# Reading a minibinder interface one substitution at a time

The target is the Tetratrico peptide repeat group 5 domain-containing protein from Sulfobacillus.

Target sequence: MHHIFLNTEPRVMASSFVRSSKEERESMEPDLSVIRHLKSRGKFADARAQLEQWMAAERHNPYLEAEMGGVLDELGLIEEAVQFYEQALRHDPPAVLMQHLAIVLGNDLRLLGRIHESRQVLEKARSQGAPNEILDAVYALTLWRDEDRSAAFRLLWHLAMAGLDGERFDLYRGILRYGIDHLNDAGH

Starting minibinder, 85 residues: GDDDENAREAAYAASRLYAALRRARDLDRRLRASGDGDERRRLRRELDDAMHAILYYLVRWGAYAPGDPGRRRFMGESREFIESL

Predicted structure:
């Protein structure tokens, strides 16, 4: 049994993303309630099939592509998930969706051993958006794999220090614990 | 009960954390003094392992004993060394 089917940090990887405004949501983001229902029942293959139908009817929607990537991650089809995340990024997502995509894509690329690509995606997102502790955590995990271990250690240390004074450490503890526990796992 | 088990796990994590810090300090000192390429690569690998252990037990200590002031004390005591790496 390989851990590739458990490669996700589920609350980050599979969750629907918080919308920026009602008007933007209504003009861009589809109603994903059917997909969320199927996922809650473990029916990931059915969720995939439904998304395929919607994507055939509405091409180049980064919200649909991001959701498909998440469903594929849950199915353990990580390389396919990467392709959809990359496609979503090419379709010019709003900033909050862009950060989510960078996090899940960067994490999947790291798990697949595509470390330089992971680093590029994460560094670009870090330069373009507001500070994001989850993005920083995934970035630090990638730095460790990219042999920049002193930089990774200092960043993870800083994130752990920040948790002493606030609730943010608790919010991303799963990402840090899972990532730290598996720092040396997976391929080269 | 559960509180006793959590206290034991926290104490174990804290003990292992201090051991990992001592090991990292020794390895860092030896690495800074070494001029041999093969020895330096081995020491670097061992130091990376010690740094991993520090992070691992720091997180586990927090999980078993949230709010333990000893964890903050450790981080304060080790800060100068950590930042020198």
């Amino acid at each position: 049994m390989h851990h590739i089917f458990l490669n996700t940090e589920p609350r980050v990887m599979a969750s629907s993303f918080v919308r920026s405004s009602k008007e933007e949501r209504e003009s861009m983001e589809p109603d994903l309630s059917v997909i969320r229902h199927l996922k809650s029942r473990g029916k990931f293959a059915d969720a995939r099939a439904q998304l395929e139908q919607w994507m055939a009817a509405e091409r180049h929607n980064p919200y649909l592509e991001a959701e498909m990537g998440g469903v594929l991650d849950e199915l353990g089809l990580i390389e396919e998930a990467v392709q959809f995340y990359e496609q979503a990024l090419r379709h010019d997502p709003p900033a909050v969706l862009m950060q989510h995509l960078a996090i899940v894509l960067g994490n999947d690329l790291r798990l697949l051993g595509r470390i330089h690509e992971s680093r590029q995606v994460l560094e670009k997102a870090r330069s373009q958006g507001a500070p994001n502790e989850i993005l920083d955590a995934v970035y630090a995990l990638t730095l460790w794999r990219d042999e920049d271990r002193s930089a990774a250690f200092r960043l993870l240390w800083h994130l752990a220090m920040a948790g002493l004074d606030g609730e943010r450490f608790d919010l991303y503890r799963g990402i840090l614990r899972y990532g730290i526990d598996h720092l040396n796992d997976a391929g080269h | 009960g559960d509180d006793d088990e959590n206290a034991r796990e926290a104490a174990y994590a804290a003990s292992r954390l201090y051991a990992a810090l001592r090991r990292a300090r020794d390895l860092d000192r030896r690495l800074r003094a070494s001029g041999d390429g093969d020895e330096r690569r081995r020491l670097r690998r061992e130091l990376d392992d010690a740094m991993h252990a520090i992070l691992y037990y720091l997180v586990r200590w927090g999980a078993y004993a949230p709010g333990d002031p000893g964890r903050r004390r450790f981080m304060g005591e080790s800060r100068e060394f950590i930042e020198s790496l």

All structures and binding effects here are computed and would need confirming by experiment.

## The binder's C-terminus and helical flanks

Round 1 tries Leu85Ala at the binder's last residue, where leucine rests against target Phe153. With alanine in place, predicted binding is weaker than for the starting design, which remains the incumbent. The variant cannot be placed reliably on the target, but a methyl group is probably too small to cover that ring.

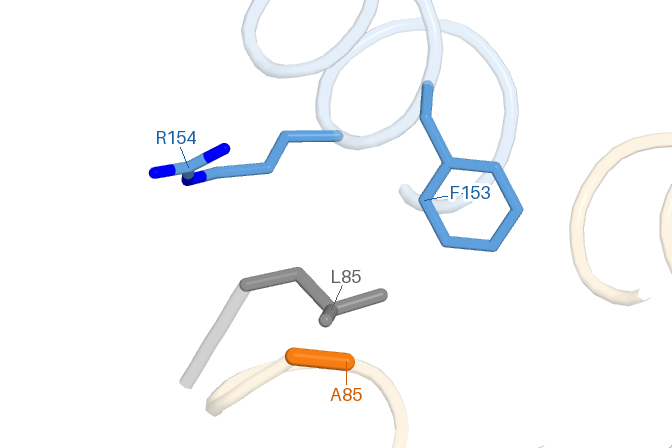
Leu85Ala beside target Phe153 and Arg154, with the old side chain gray, the new one orange and target residues blue. These views use one predicted model apiece and draw its polar contacts as dashes; a bond that most other predictions lack is treated as absent in the text.

Round 2 replaces the same leucine on target Phe153 with proline. For Leu85Pro, the model expects binding to fall, again without a dependable bound structure. Neither replacement has leucine's reach, which may explain both results.

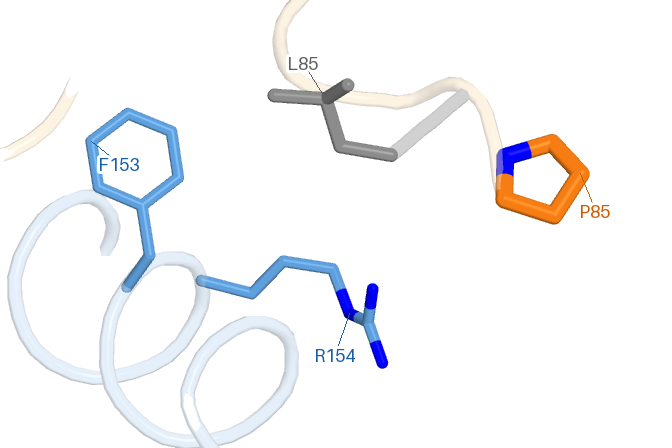
Leu85Pro laid onto the earlier design's pose, with target Phe153 and Arg154.

Round 3 is Tyr56Phe/Arg71Ile. Binder Tyr56, in helix 2, lies against target Asp181, while Arg71, in helix 3, grazes target Ala160. Swapped into the incumbent, the pair boosts predicted binding and is kept. Phe56 still meets Asp181, and Ile71 brushes target Leu164. A nonpolar residue may suit that patch better than arginine, but neither substitution can be credited alone.

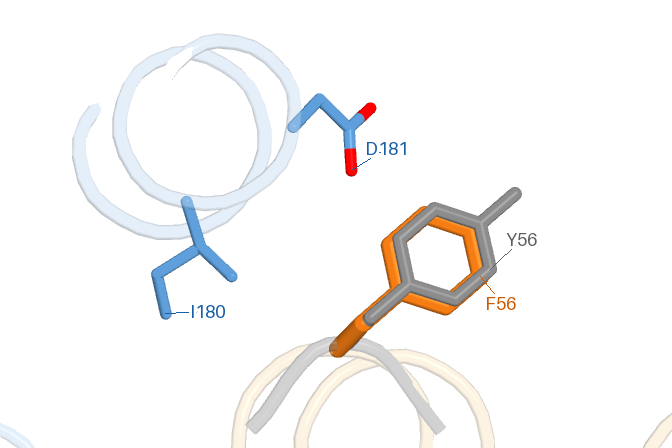
Tyr56Phe with target Ile180 and Asp181.

Round 4 makes Ile82Val in helix 3, where isoleucine contacts target Phe153 and Trp157. Binding-wise, the variant is predicted to be improved, and it becomes the incumbent. Valine keeps both rings and adds target Arg154, although binder Arg44 loses a hydrogen bond to target Ser150 and binder Met75 leaves target Leu164. The shorter side chain perhaps lets this end of the helix settle more comfortably.

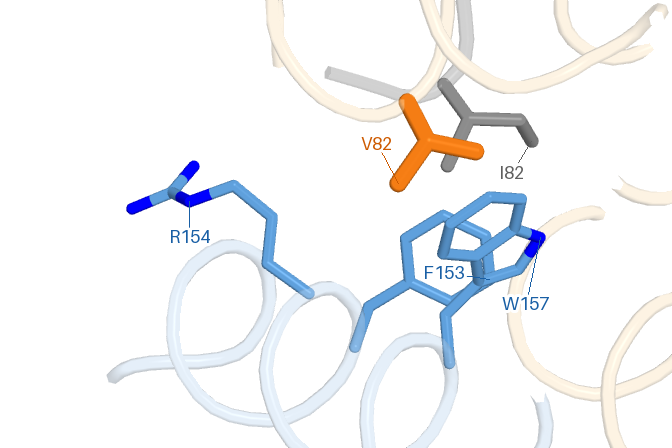
Ile82Val with target Phe153, Arg154 and Trp157.

## The hydrophobic face of helices 2 and 3

Round 5 tests Met51Ala in helix 2, where methionine lies across target Arg149 and Phe153. The prediction reads as probably a much worse binder, so Met51 stays. No trustworthy pose emerges, but alanine likely leaves a gap beside the aromatic ring.

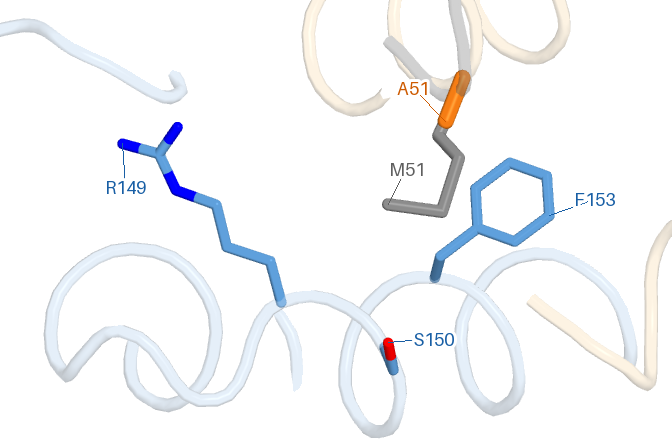
Met51Ala with target Arg149, Ser150 and Phe153.

Round 6 is Met75Arg in helix 3, where methionine touches target Trp157, Ala160 and Met161. With arginine in place, modelled binding is about the same, and the incumbent stands. Arginine retains Trp157 and Met161 and hydrogen-bonds to the latter's backbone. Elsewhere, gains and losses may cancel: binder Leu58 and Ile71 reach target Met161, for example, while binder Arg79 loses target Trp157.

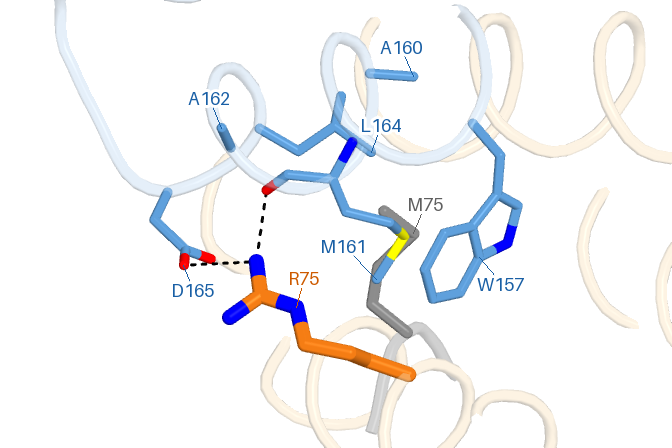
Met75Arg with target residues including Trp157, Ala160 and Met161.

Round 7 tries Leu55Ser in helix 2, where leucine sits among target Phe153, Leu156 and Ile180. The model expects binding to fall sharply, and leucine is retained. The bound arrangement is uncertain, but a small polar side chain would plausibly leave this greasy site unfilled and its own hydroxyl without a partner.

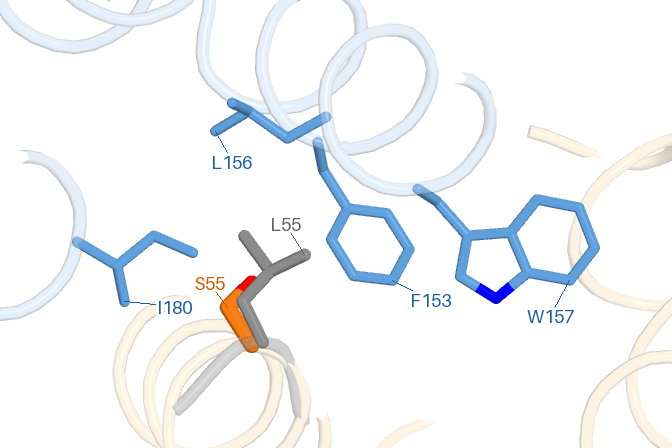
Leu55Ser laid onto the earlier design's pose, with target Phe153, Leu156, Trp157 and Ile180.

Round 8 makes Gly62Ile farther along helix 2, where the glycine backbone hydrogen-bonds to target Arg173. Added to the incumbent, the substitution strengthens computed binding and is carried forward. Isoleucine trades that bond for contact with target Leu164 and Phe169. Burying these hydrophobic residues probably helps, and replacing glycine may also steady the helix. The gain comes despite binder Asp48 approaching the like-charged target Glu147.

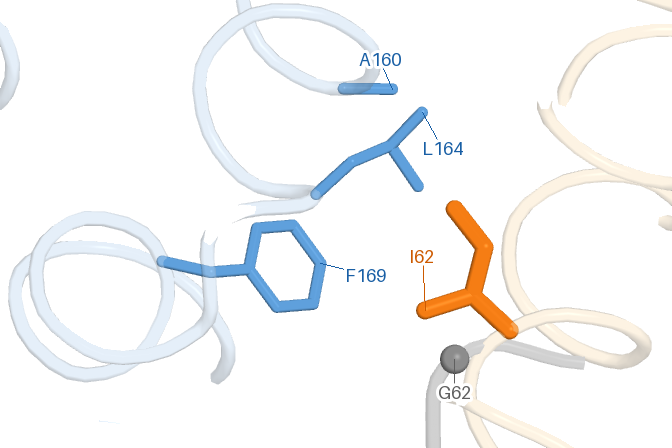
Gly62Ile with target Ala160, Leu164 and Phe169.

## Along helix 3 and across to helix 1

Round 9 tests Arg79Lys in helix 3, where arginine leans on target Trp157. In binding terms, the variant is predicted to be unchanged and is not adopted. Lysine keeps the contact, presumably because either long, positive side chain can lie against an indole ring.

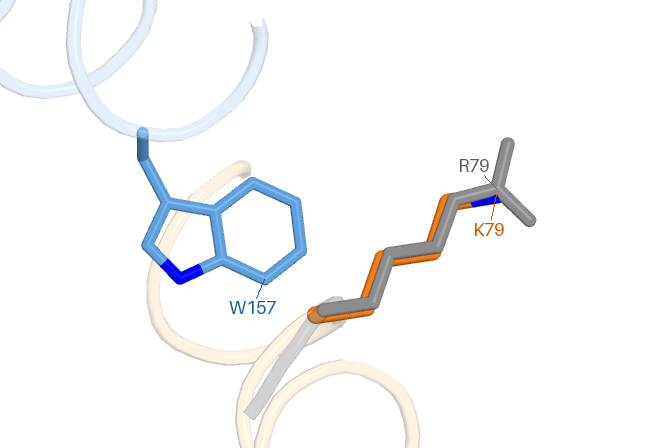
Arg79Lys with target Trp157.

Round 10 is Arg72Lys in the same helix, where arginine touches target Leu164 and forms a salt bridge with target Asp165. The computed verdict is probably a neutral change, so Arg72 stays. Lysine keeps Leu164 but loses the salt bridge, suggesting that this charge pair adds little.

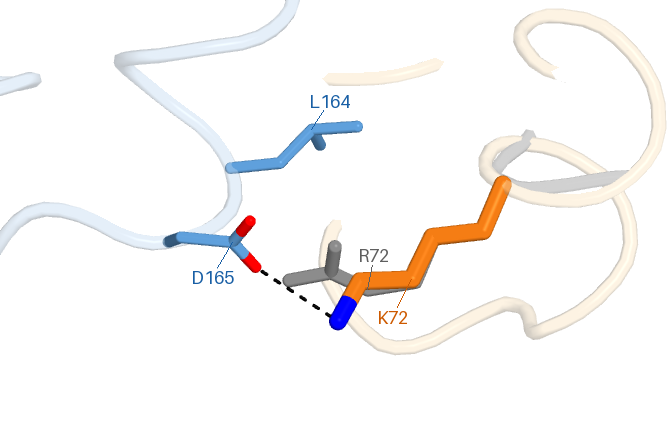
Arg72Lys with target Leu164 and Asp165.

Round 11 tries Ala10Ser in helix 1, where alanine has no persistent target contact. With serine in place, predicted binding matches that of the incumbent, which stands. Serine makes no lasting contact either, so the position is likely too remote to matter.

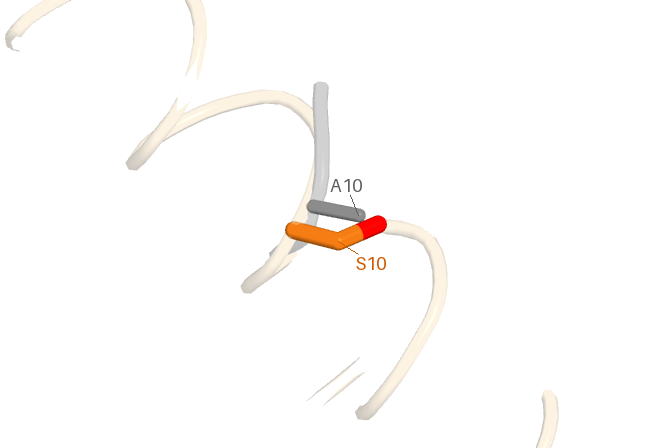
Ala10Ser, with no target residue close enough to be drawn.

Round 12 makes Val82Tyr, where valine nestles against target Phe153, Arg154 and Trp157. For this substitution, the model expects a steep drop in binding, and valine remains. There is no reliable pose to inspect, but with valine ahead of isoleucine and tyrosine far behind valine, limited room is a reasonable inference.

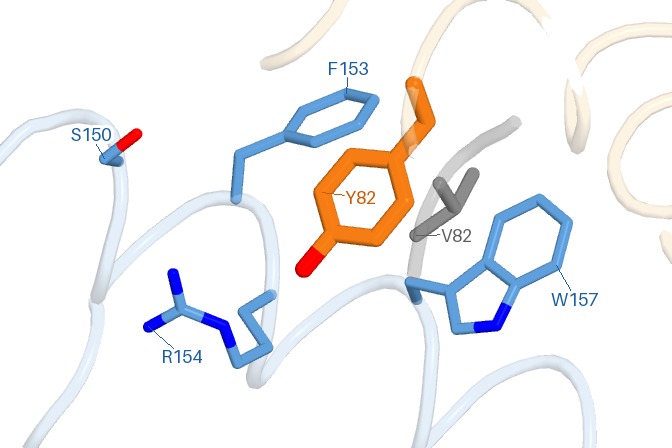
Val82Tyr with target Ser150, Phe153, Arg154 and Trp157.

Round 13 tests Met75Lys, with methionine now touching target Trp157 and Met161. Swapped in, lysine boosts predicted binding and joins the incumbent. It keeps both contacts, while binder Leu58 and Phe74 gain target Met161 and binder Arg72 hydrogen-bonds to the backbone of target Leu164. Lysine's slim chain may stand in for methionine while letting its neighbours fit better. Charge alone seems an unlikely explanation, since arginine is neutral here, albeit in an earlier background.

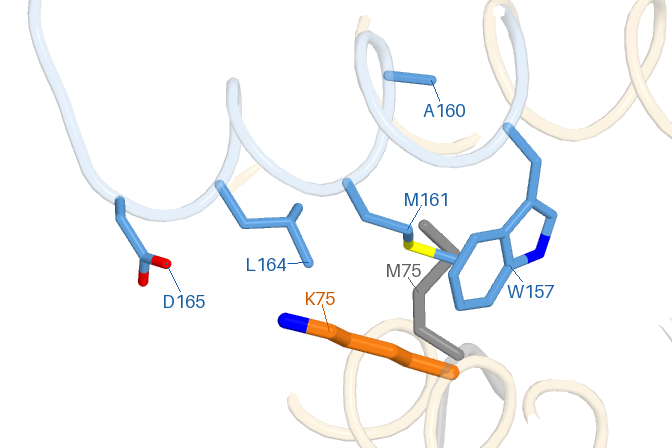
Met75Lys with target residues including Trp157, Met161 and Leu164.

## Around His52 and the polar rim

Round 14 is His52Val/Ile54Gln in helix 2. Binder His52 touches target Trp144 and Leu183 and hydrogen-bonds to target Asn184 and the Ile180 backbone, while binder Ile54 rests on target Phe153. Binding-wise, the variant is predicted to be badly impaired and is dropped. Valine keeps only Trp144, and glutamine finds no steady partner. Binder Asp48 and Met51 also lose their packing against target Arg149, and binder Ser78 loses its hydrogen bond to target Trp157. Either substitution, or both, could be responsible.

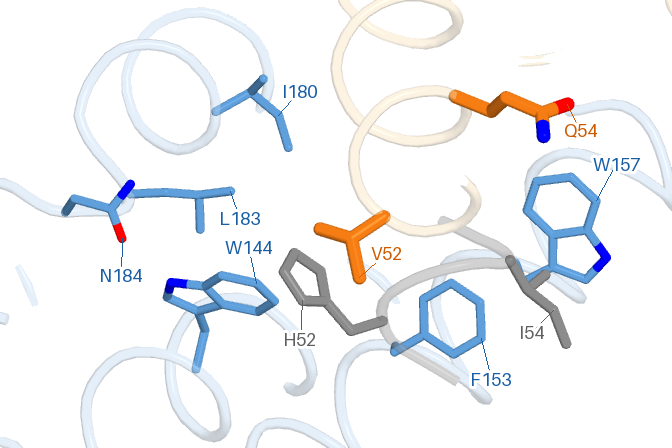
His52Val/Ile54Gln with target residues including Trp144, Phe153, Ile180, Leu183 and Asn184.

Round 15 tries Glu83Asp in helix 3, where glutamate only skims target Arg154. The prediction marks this as probably neutral for binding, and Glu83 stays. Aspartate gains a hydrogen bond to target His158 as binder Ser78 loses its bond to target Trp157, possibly an even trade.

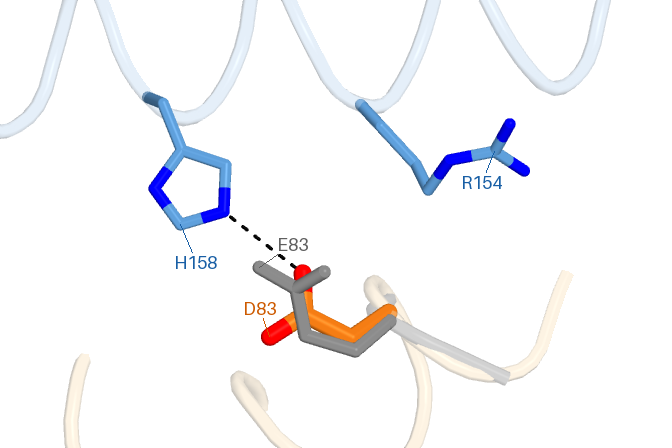
Glu83Asp with target Arg154 and His158.

Round 16 makes His52Leu/Lys75Trp. Binder His52 again starts with its hydrogen bonds and its contacts to target Trp144 and Leu183, and binder Lys75 lies on target Trp157 and Met161. With both substitutions in place, modelled binding is far weaker, so neither is kept. The new side chains preserve those packing partners, but leucine cannot make histidine's hydrogen bonds. Binder Arg72 also loses its backbone bond to target Leu164, and binder Phe74 leaves target Met161. Together with round 14, this suggests that His52's hydrogen bonds matter, although tryptophan's bulk could also be to blame.

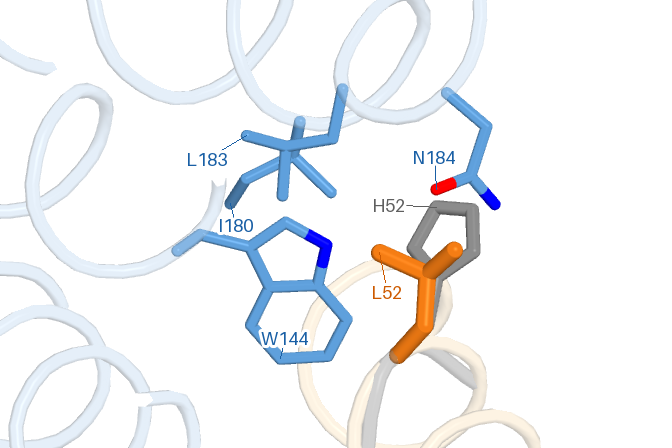
His52Leu with target Trp144, Ile180, Leu183 and Asn184.

Round 17 tests Phe56Lys in helix 2, where phenylalanine now only grazes target Ile180 and Asp181. The model expects binding to hold, and the incumbent stands. Lysine makes the same glancing contacts, so the position appears tolerant.

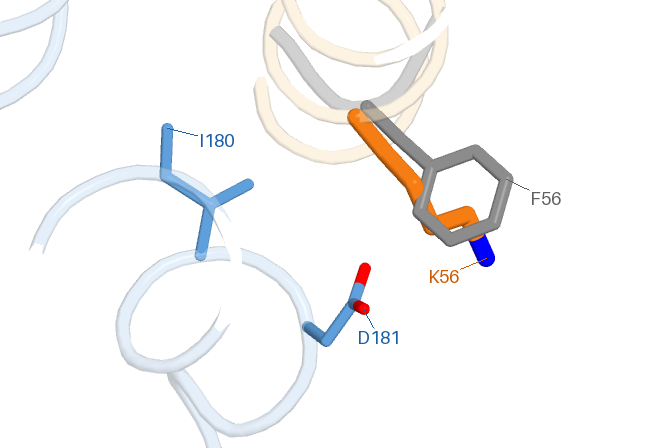
Phe56Lys with target Ile180 and Asp181.

## The whole interface

The best design carries Tyr56Phe/Gly62Ile/Arg71Ile/Met75Lys/Ile82Val. It is predicted to bind far better than the start, with a confidently modelled interface.

Final sequence: GDDDENAREAAYAASRLYAALRRARDLDRRLRASGDGDERRRLRRELDDAMHAILFYLVRWIAYAPGDPGIRRFKGESREFVESL

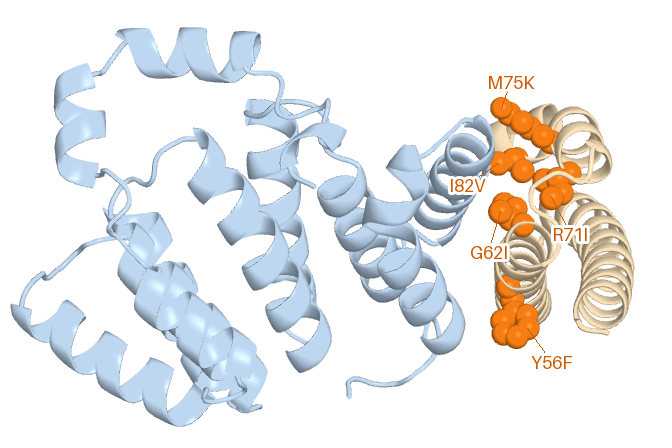
The final complex, with the target pale blue, the binder pale orange and side chains that differ from the start as orange spheres.

The predictions favor a binder whose helices 2 and 3 cover the target's hydrophobic stripe of Phe153, Trp157, Ala160, Met161 and Leu164. On the binder, that means substantial nonpolar side chains at Met51, Leu55, Ile62 and Leu85, a compact valine at 82, and lysine ahead of methionine or arginine at 75. Binder His52, which combines packing with hydrogen bonds, looks worth keeping, as do Ile54 and Ile71, though the evidence for each comes from paired substitutions.

Binder positions 10, 72, 79 and 83 accept conservative changes with little predicted effect, and 56 accepts even lysine. The models argue against shrinking the side chains at 51, 55 or 85, putting proline at 85, or crowding 82 with a large aromatic ring.